# Side-chain edits in a nanobody against fructose PTS transporter subunit IIA

A site made largely of loops presents a binder with a mixed chemical problem: exposed backbone needs precisely placed hydrogen-bond partners, while nearby hydrocarbon side chains need nonpolar cover. Here the site lies on subunit IIA of a fructose PTS transporter from Bacilli, possibly one domain of a larger protein, and the binder is a 125-residue nanobody. All structures and outcomes below are predictions from computation, and none has been checked by experiment.

Target sequence: MEARDAIKRKLIKTNMNVTTKDEAFSELVSLLKNEGFVSDEGGFIKDIYLRESEGQTGIGNYIAIPHGKSSHVTEPAVVIGINSSEIPWETLDDNGVKVIVLFAVENDSIAAQEHL

Starting nanobody: QVQLQESGGGLVQAGGSLRLSCAASGRTLSIYVVGWFRQAPGKEREFVAAISIIAGGTKYVDSVKGRFTISRDNSKNTVYLEMNSLKPEDTAVYYCGAELRLRGRYTGAEQMDYWGQGTQVTVSS

This is the structural model for those sequences.
């Protein structure tokens, strides 16, 4: 699946006003669940944090691209959150994050997506 | 599938400047991060600077902050390292590396998927 095919207007939250990474994930994953892309919020968030522990997802200039490769993903998707203020986040340039591009990926598809 | 070529090295007096280029070809749209590393004789390859190709964020090792600037020109698929106020300690072969998969360990040489052949920088006192 192409990343742009997974981007939908219903998965863009332009008015987030949270202060922590936990809060940001909670809002974005709740949207994914409500729209039918994720079956278990807590399980998916746990899988997101497994990836966060492997290395930084902040790519600089206030952007992060966290990933959740998870059995709790029922349909692959990209959810985008735009927050009013910087959220503390491990990033390339030590700035925080205002734009979050969260990838929800099924367990079987991560290798195929990496070869696109 | 990605080829990297460094250029711009040479001999320069202490206090001088050089600009290194890292030109990429092949599947360049897959590159997430480009890093500059350097290796002096008998030493391990060490991190110098990195840039996120998509976002433009940068990181530097402390010893070069304020003296070196990493930048990109995505239309030319080229990353630059402007090196000012050069010191004899900066003498090394400089390598560019490309990361095609975001691993988020920007300072690790082992995280790079492709390397250039290197360009020699020699700073005389």
């Amino acid at each position: 699946m192409e990343a742009r095919d997974a981007i939908k207007r219903k998965l863009i939250k332009t008015n987030m006003n949270v202060t922590t990474k936990d809060e940001a994930f909670s809002e974005l994953v709740s949207l994914l669940k409500n729209e039918g892309f994720v079956s278990d919020e807590g399980g998916f968030i746990k899988d997101i944090y497994l990836r966060e522990s492997e290395g930084q997802t902040g790519i600089g200039n206030y952007i992060a691209i966290p990933h959740g490769k998870s059995s709790h993903v029922t349909e692959p998707a990209v959810v985008i959150g735009i927050n009013s203020s910087e959220i503390p986040w491990e990033t390339l340039d030590d700035n925080g994050v205002k734009v979050i591009v969260l990838f929800a990926v099924e367990n079987d598809s991560i290798a195929a997506q990496e070869h696109l | 599938q990605v080829q990297l070529q460094e250029s711009g090295g040479g001999l320069v007096q202490a206090g001088g400047s050089l600009r290194l280029s890292c030109a990429a070809s092949g599947r360049t749209l897959s590159i997430y991060v480009v890093g500059w590393f350097r290796q002096a004789p008998g030493k391990e390859r060490e991190f110098v600077a990195a840039i996120s190709i998509i976002a433009g964020g940068t990181k530097y090792v402390d010893s070069v902050k304020g003296r070196f600037t990493i930048s990109r020109d995505n239309s030319k698929n080229t990353v630059y390292l402007e090196m000012n106020s050069l010191k004899p300690e900066d003498t090394a072969v400089y390598y560019c590396g490309a990361e095609l998969r975001l691993r988020g360990r920007y300072t690790g040489a082992e995280q790079m998927d492709y390397w250039g052949q290197g360009t020699q920088v020699t700073v005389s006192s």

Residues are numbered sequentially along each chain, not by an antibody scheme. At the outset, the nanobody's CDR1 rests on target Ile65, and CDR2 meets target Ile59, Asn61, Leu92 and Asp94. CDR3 follows the target from Arg51 to Ile59 and also reaches Ile65, Leu92 and Glu114. Each round is compared with the working design, the best so far, and edits always refer to nanobody residues.

## Round 1: Arg103 to Ile and Gly104 to Ser

Changing Arg103 to Ile and Gly104 to Ser in CDR3 is expected to hurt badly. Arg103 only brushes the target around Arg51 and Glu54, but Gly104 makes a backbone-to-backbone hydrogen bond with target Gln56. The variant has no reliable placement on the target. Losing glycine's conformational freedom may disturb the loop, although either edit could be responsible.

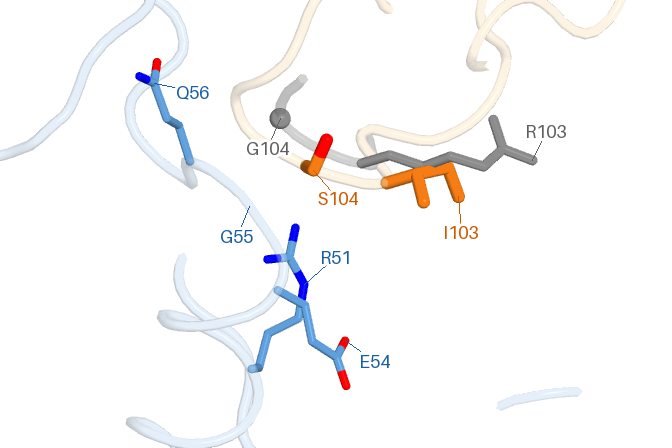
Arg103 to Ile and Gly104 to Ser, overlaid on the earlier pose near target Arg51, Glu54, Gly55 and Gln56, with old side chains gray, new ones orange and target residues blue. The close-ups each come from a single predicted structure, whose polar contacts are dashed; some don't hold up in repeat predictions, and the text doesn't count them.

## Round 2: Arg101 to Ser

Arg101 to Ser, also in CDR3, is expected to hurt severely. The arginine lies against target Glu114, and with serine the binding geometry becomes uncertain. A long, positive side chain plausibly suits this acidic helical residue, whereas serine offers neither reach nor charge.

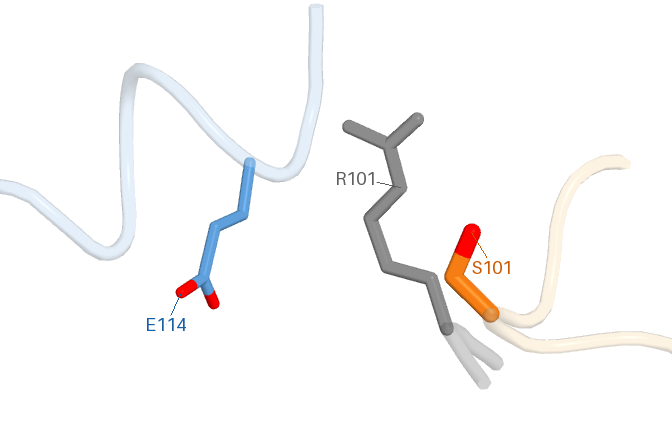
Arg101 to Ser beside target Glu114.

## Round 3: Ala55 to Tyr

In CDR2, Ala55 to Tyr is expected to hurt greatly. Ala55 nestles against target Ile59 while its backbone hydrogen-bonds to target Asn61. No dependable complex emerges with tyrosine, suggesting that a ring cannot fit where the backbone approaches so closely.

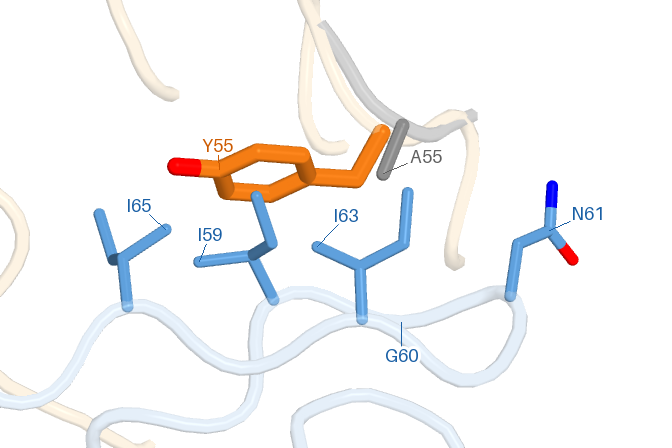
Ala55 to Tyr, overlaid on the earlier pose among target Ile59, Gly60, Asn61, Ile63 and Ile65.

## Round 4: Gly57 to Gln

Replacing Gly57 with Gln is expected to hurt substantially. This CDR2 glycine skims two target loops, at Ile59 to Asn61 and at Leu92 and Asp93, and the variant cannot be positioned with confidence. Glutamine may crowd that space or disfavor a turn that glycine permits.

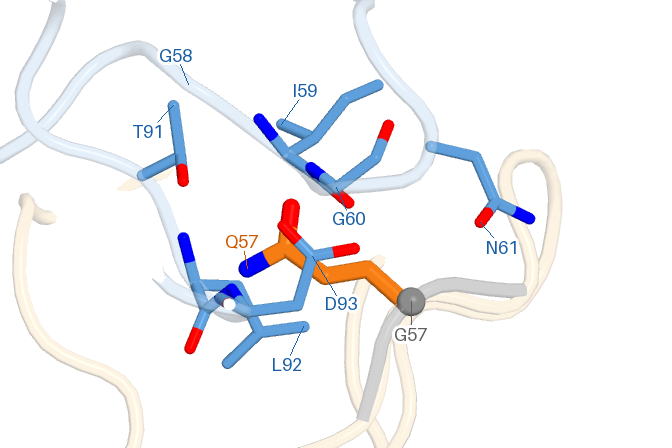
Gly57 to Gln, overlaid on the earlier pose near target Gly58 to Asn61 and Thr91 to Asp93.

## Round 5: Ser52 to Thr and Arg105 to Lys

Together, Ser52 to Thr in CDR2 and Arg105 to Lys in CDR3 are expected to help greatly. Thr52 keeps serine's hydrogen bond to the backbone of target Ile59 and adds nonpolar contact with that residue, as its extra methyl group allows. Nanobody Gly56 also gains a backbone hydrogen bond to target Asn61. Lys105, however, only grazes target Glu54, whose backbone the arginine bonded. The contacts point toward threonine as the source of the gain, but neither edit is tested alone. Both enter the working design.

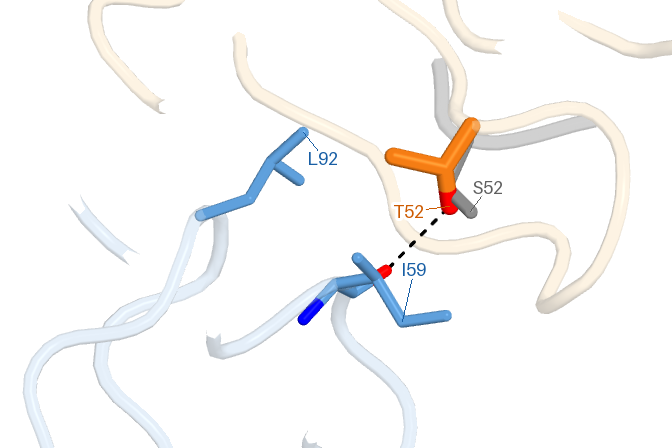
Ser52 to Thr beside target Ile59 and Leu92.

## Round 6: Gly104 to Val

On its own, Gly104 to Val is expected to hurt badly. Glycine pairs its backbone with that of target Gln56, while the valine variant finds no convincing pose. As may also be true in round 1, a side chain here probably obstructs that close approach or strains CDR3.

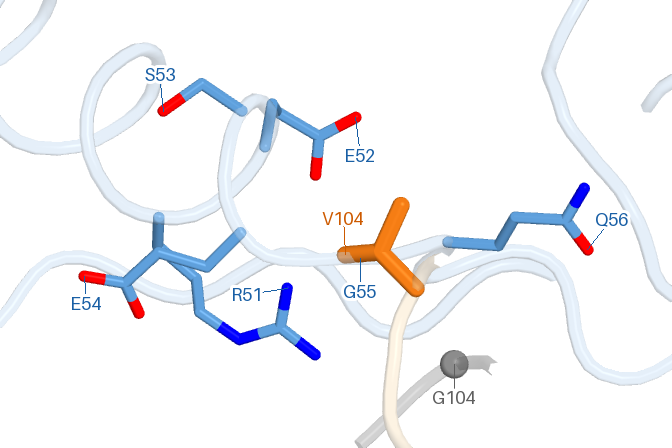
Gly104 to Val, overlaid on the earlier pose along target Arg51 to Gln56.

## Round 7: Thr107 to Ser

Thr107 to Ser, which removes a methyl group from CDR3, is expected to hurt severely. Thr107 has no persistent contact with the target, yet the variant's placement is unreliable. The contacts do not explain this result, though a role in shaping the loop is possible.

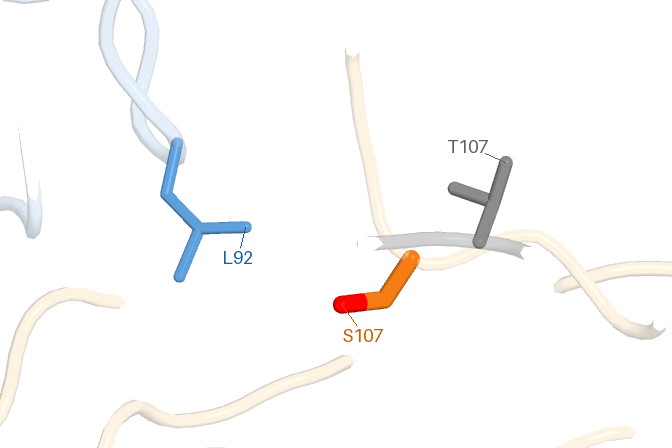
Thr107 to Ser, shown with target Leu92.

## Round 8: Ala55 to Gly

Trimming Ala55 to Gly is expected to hurt considerably. The methyl group that meets target Ile59 is gone, and the complex is no longer well defined. Glycine could still bond to target Asn61 through its backbone, so lost packing or added flexibility is the likelier cause.

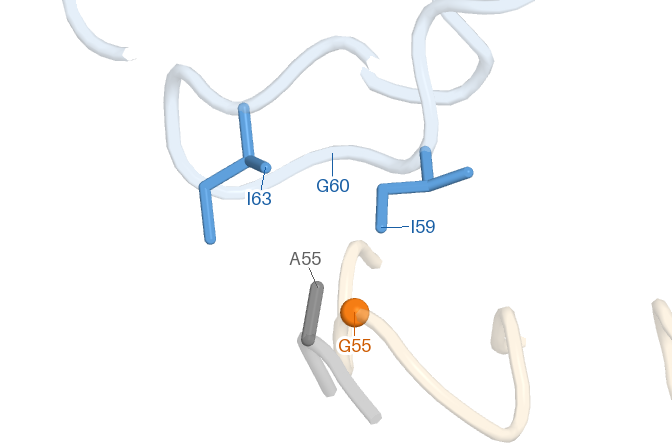
Ala55 to Gly near target Ile59, Gly60 and Ile63.

## Round 9: Tyr32 to Trp

In CDR1, Tyr32 to Trp is expected to help. In the working design, Tyr32 no longer rests on target Ile65 and makes only glancing contact with His115 and Leu116. Tryptophan reaches Ile65 and hydrogen-bonds to the backbone of His115. Its broad ring and NH donor seem to suit this meeting of hydrocarbon and exposed backbone. Although nanobody Leu102 loses its contact with target Thr57, the edit is carried forward.

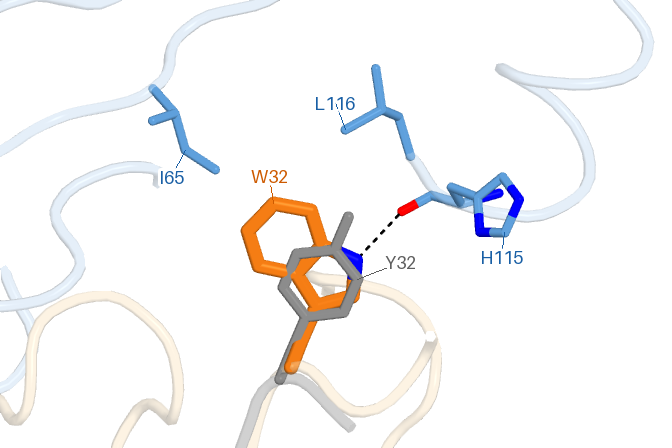
Tyr32 to Trp beside target Ile65, His115 and Leu116.

## Round 10: Ala55 to Gly and Gly104 to Ser

Combining Ala55 to Gly with Gly104 to Ser is expected to hurt greatly. Gly55 retains the backbone bond to target Asn61 but loses the contact with Ile59. Ser104 gives up the backbone pairing with target Gln56, and nanobody Leu102 loses its backbone bond to target Arg51. Nanobody Thr52 now touches target Leu92, and nanobody Lys59 regains a salt bridge to target Asp94, but these gains apparently cannot offset the losses in both loops.

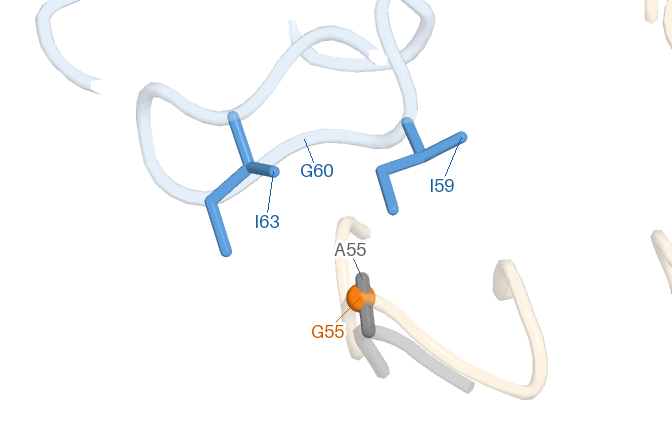
Ala55 to Gly, one edit of the pair, near target Ile59, Gly60 and Ile63.

## Round 11: Trp32 to Val and Thr58 to Tyr

Trp32 to Val, paired with Thr58 to Tyr in CDR2, is expected to hurt substantially. Valine makes no lasting target contact, forfeiting tryptophan's hold on Ile65 and His115. Tyr58, like threonine, stays at the fringe of target Leu92 and Asp93, and nanobody Gly56 loses its bond to target Asn61. Valine's short reach is a likely cause, though the two effects cannot be separated.

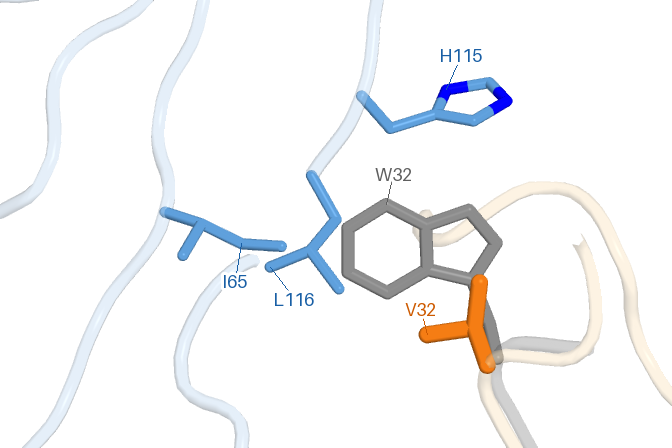
Trp32 to Val near target Ile65, His115 and Leu116.

## Round 12: Thr58 to Lys and Tyr106 to Asn

Changing Thr58 to Lys along with Tyr106 to Asn in CDR3 is expected to hurt badly. Thr58 is peripheral, but Tyr106 lies against target Gln56 and Leu92 and hydrogen-bonds to the backbone of target Gly58. The variant settles into no credible pose. Small, polar asparagine probably cannot replace the ring's surface, although lysine may share the blame.

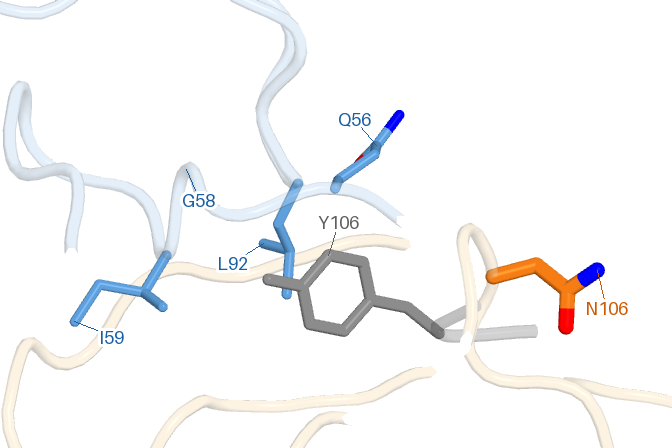
Tyr106 to Asn, overlaid on the earlier pose among target Gln56, Gly58, Ile59 and Leu92.

## Round 13: Ala55 to Gly

With Trp32 now present, Ala55 to Gly is again expected to hurt severely. Alanine's contacts with target Ile59 and Asn61 give way to an uncertain pose, as in round 8. The added CDR1 contacts do not appear to make the methyl group dispensable.

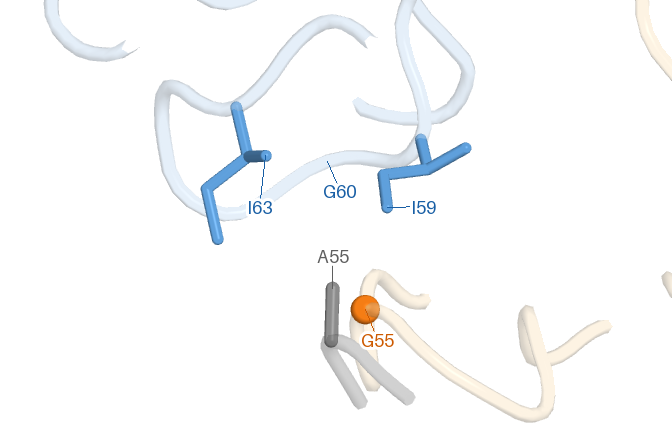
Ala55 to Gly, shown with target Ile59, Gly60 and Ile63.

## Round 14: Lys105 to Arg and Tyr106 to Trp

The CDR3 pair Lys105 to Arg and Tyr106 to Trp is expected to help. Arginine restores the hydrogen bond to the backbone of target Glu54 that lysine lacks. Tryptophan trades tyrosine's bond to target Gly58 for one to Gln56, keeps the packing against Gln56 and Leu92, and extends it to Ile59. The larger ring plausibly covers these neighboring loops more fully. Either edit may account for the gain, and both join the working design.

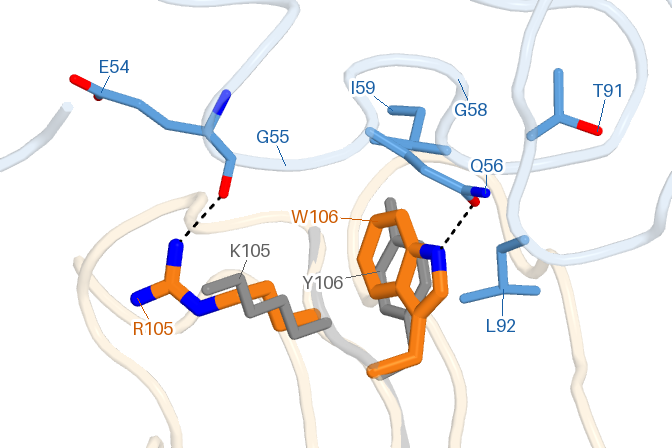
Lys105 to Arg and Tyr106 to Trp near target Glu54, Gln56, Gly58, Ile59 and Leu92.

## Round 15: Ala55 to Leu

Ala55 to Leu is expected to hurt greatly. Leucine is chemically compatible with target Ile59, which alanine touches, yet the variant has no trustworthy placement. Taken with tyrosine and glycine, this suggests a space that suits a methyl group and little more.

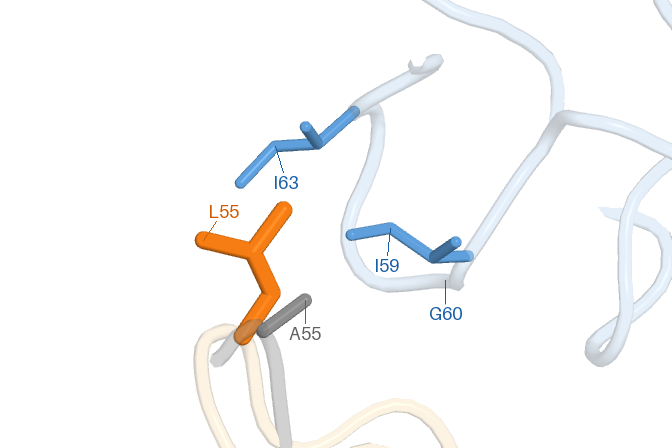
Ala55 to Leu, overlaid on the earlier pose near target Ile59, Gly60 and Ile63.

## The resulting design

The best design overall is that of round 14, which is predicted to be far better than the start and has a confidently modelled interface. It differs by Tyr32 to Trp, Ser52 to Thr and Tyr106 to Trp, position 105 having returned to arginine.

Final nanobody: QVQLQESGGGLVQAGGSLRLSCAASGRTLSIWVVGWFRQAPGKEREFVAAITIIAGGTKYVDSVKGRFTISRDNSKNTVYLEMNSLKPEDTAVYYCGAELRLRGRWTGAEQMDYWGQGTQVTVSS

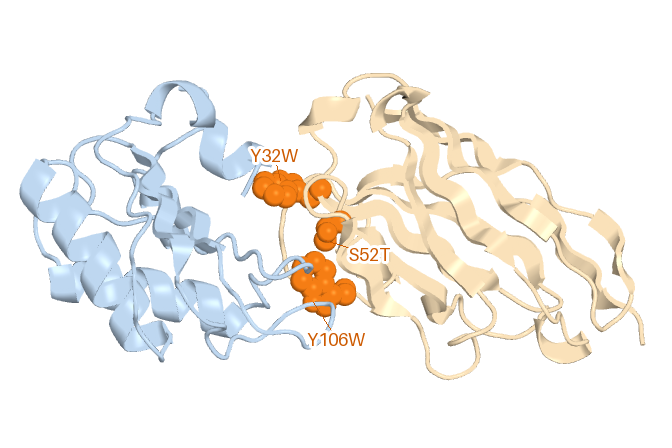
The final complex, with the target pale blue, the nanobody pale orange and side chains that differ from the start as orange spheres.

## What this target wants from a binder

The predictions favor nonpolar cover for target Ile59, supplied by nanobody Thr52, Ala55, Leu102 and Trp106. They favor large aromatics that can also donate a hydrogen bond: Trp32 spans target Ile65 and Leu116 while bonding to the His115 backbone, and Trp106 bonds to target Gln56 and joins nanobody Lys59 against target Leu92. The evidence for Trp32 is the most direct, since Thr52 and Trp106 each arrive with a second edit.

Backbone hydrogen bonds carry much of the remaining modelled interface. Nanobody Leu102 and Arg103 bond to target Arg51, Gly104 to target Gln56, and Ala55 and Gly56 to target Asn61. The hydroxyl of nanobody Thr52 suits the backbone of target Ile59, and the long side chains of Arg101 and Arg105 reach the backbones of target Gln113 and Glu54, respectively.

The predictions argue against adding side chains at nanobody Gly57 or Gly104, making Ala55 either larger or smaller, and shortening Arg101 or Thr107. Less directly, they also disfavor small residues at 32 and 106. Bulk is favored where it reaches more nonpolar surface, and small residues where the two chains run close together.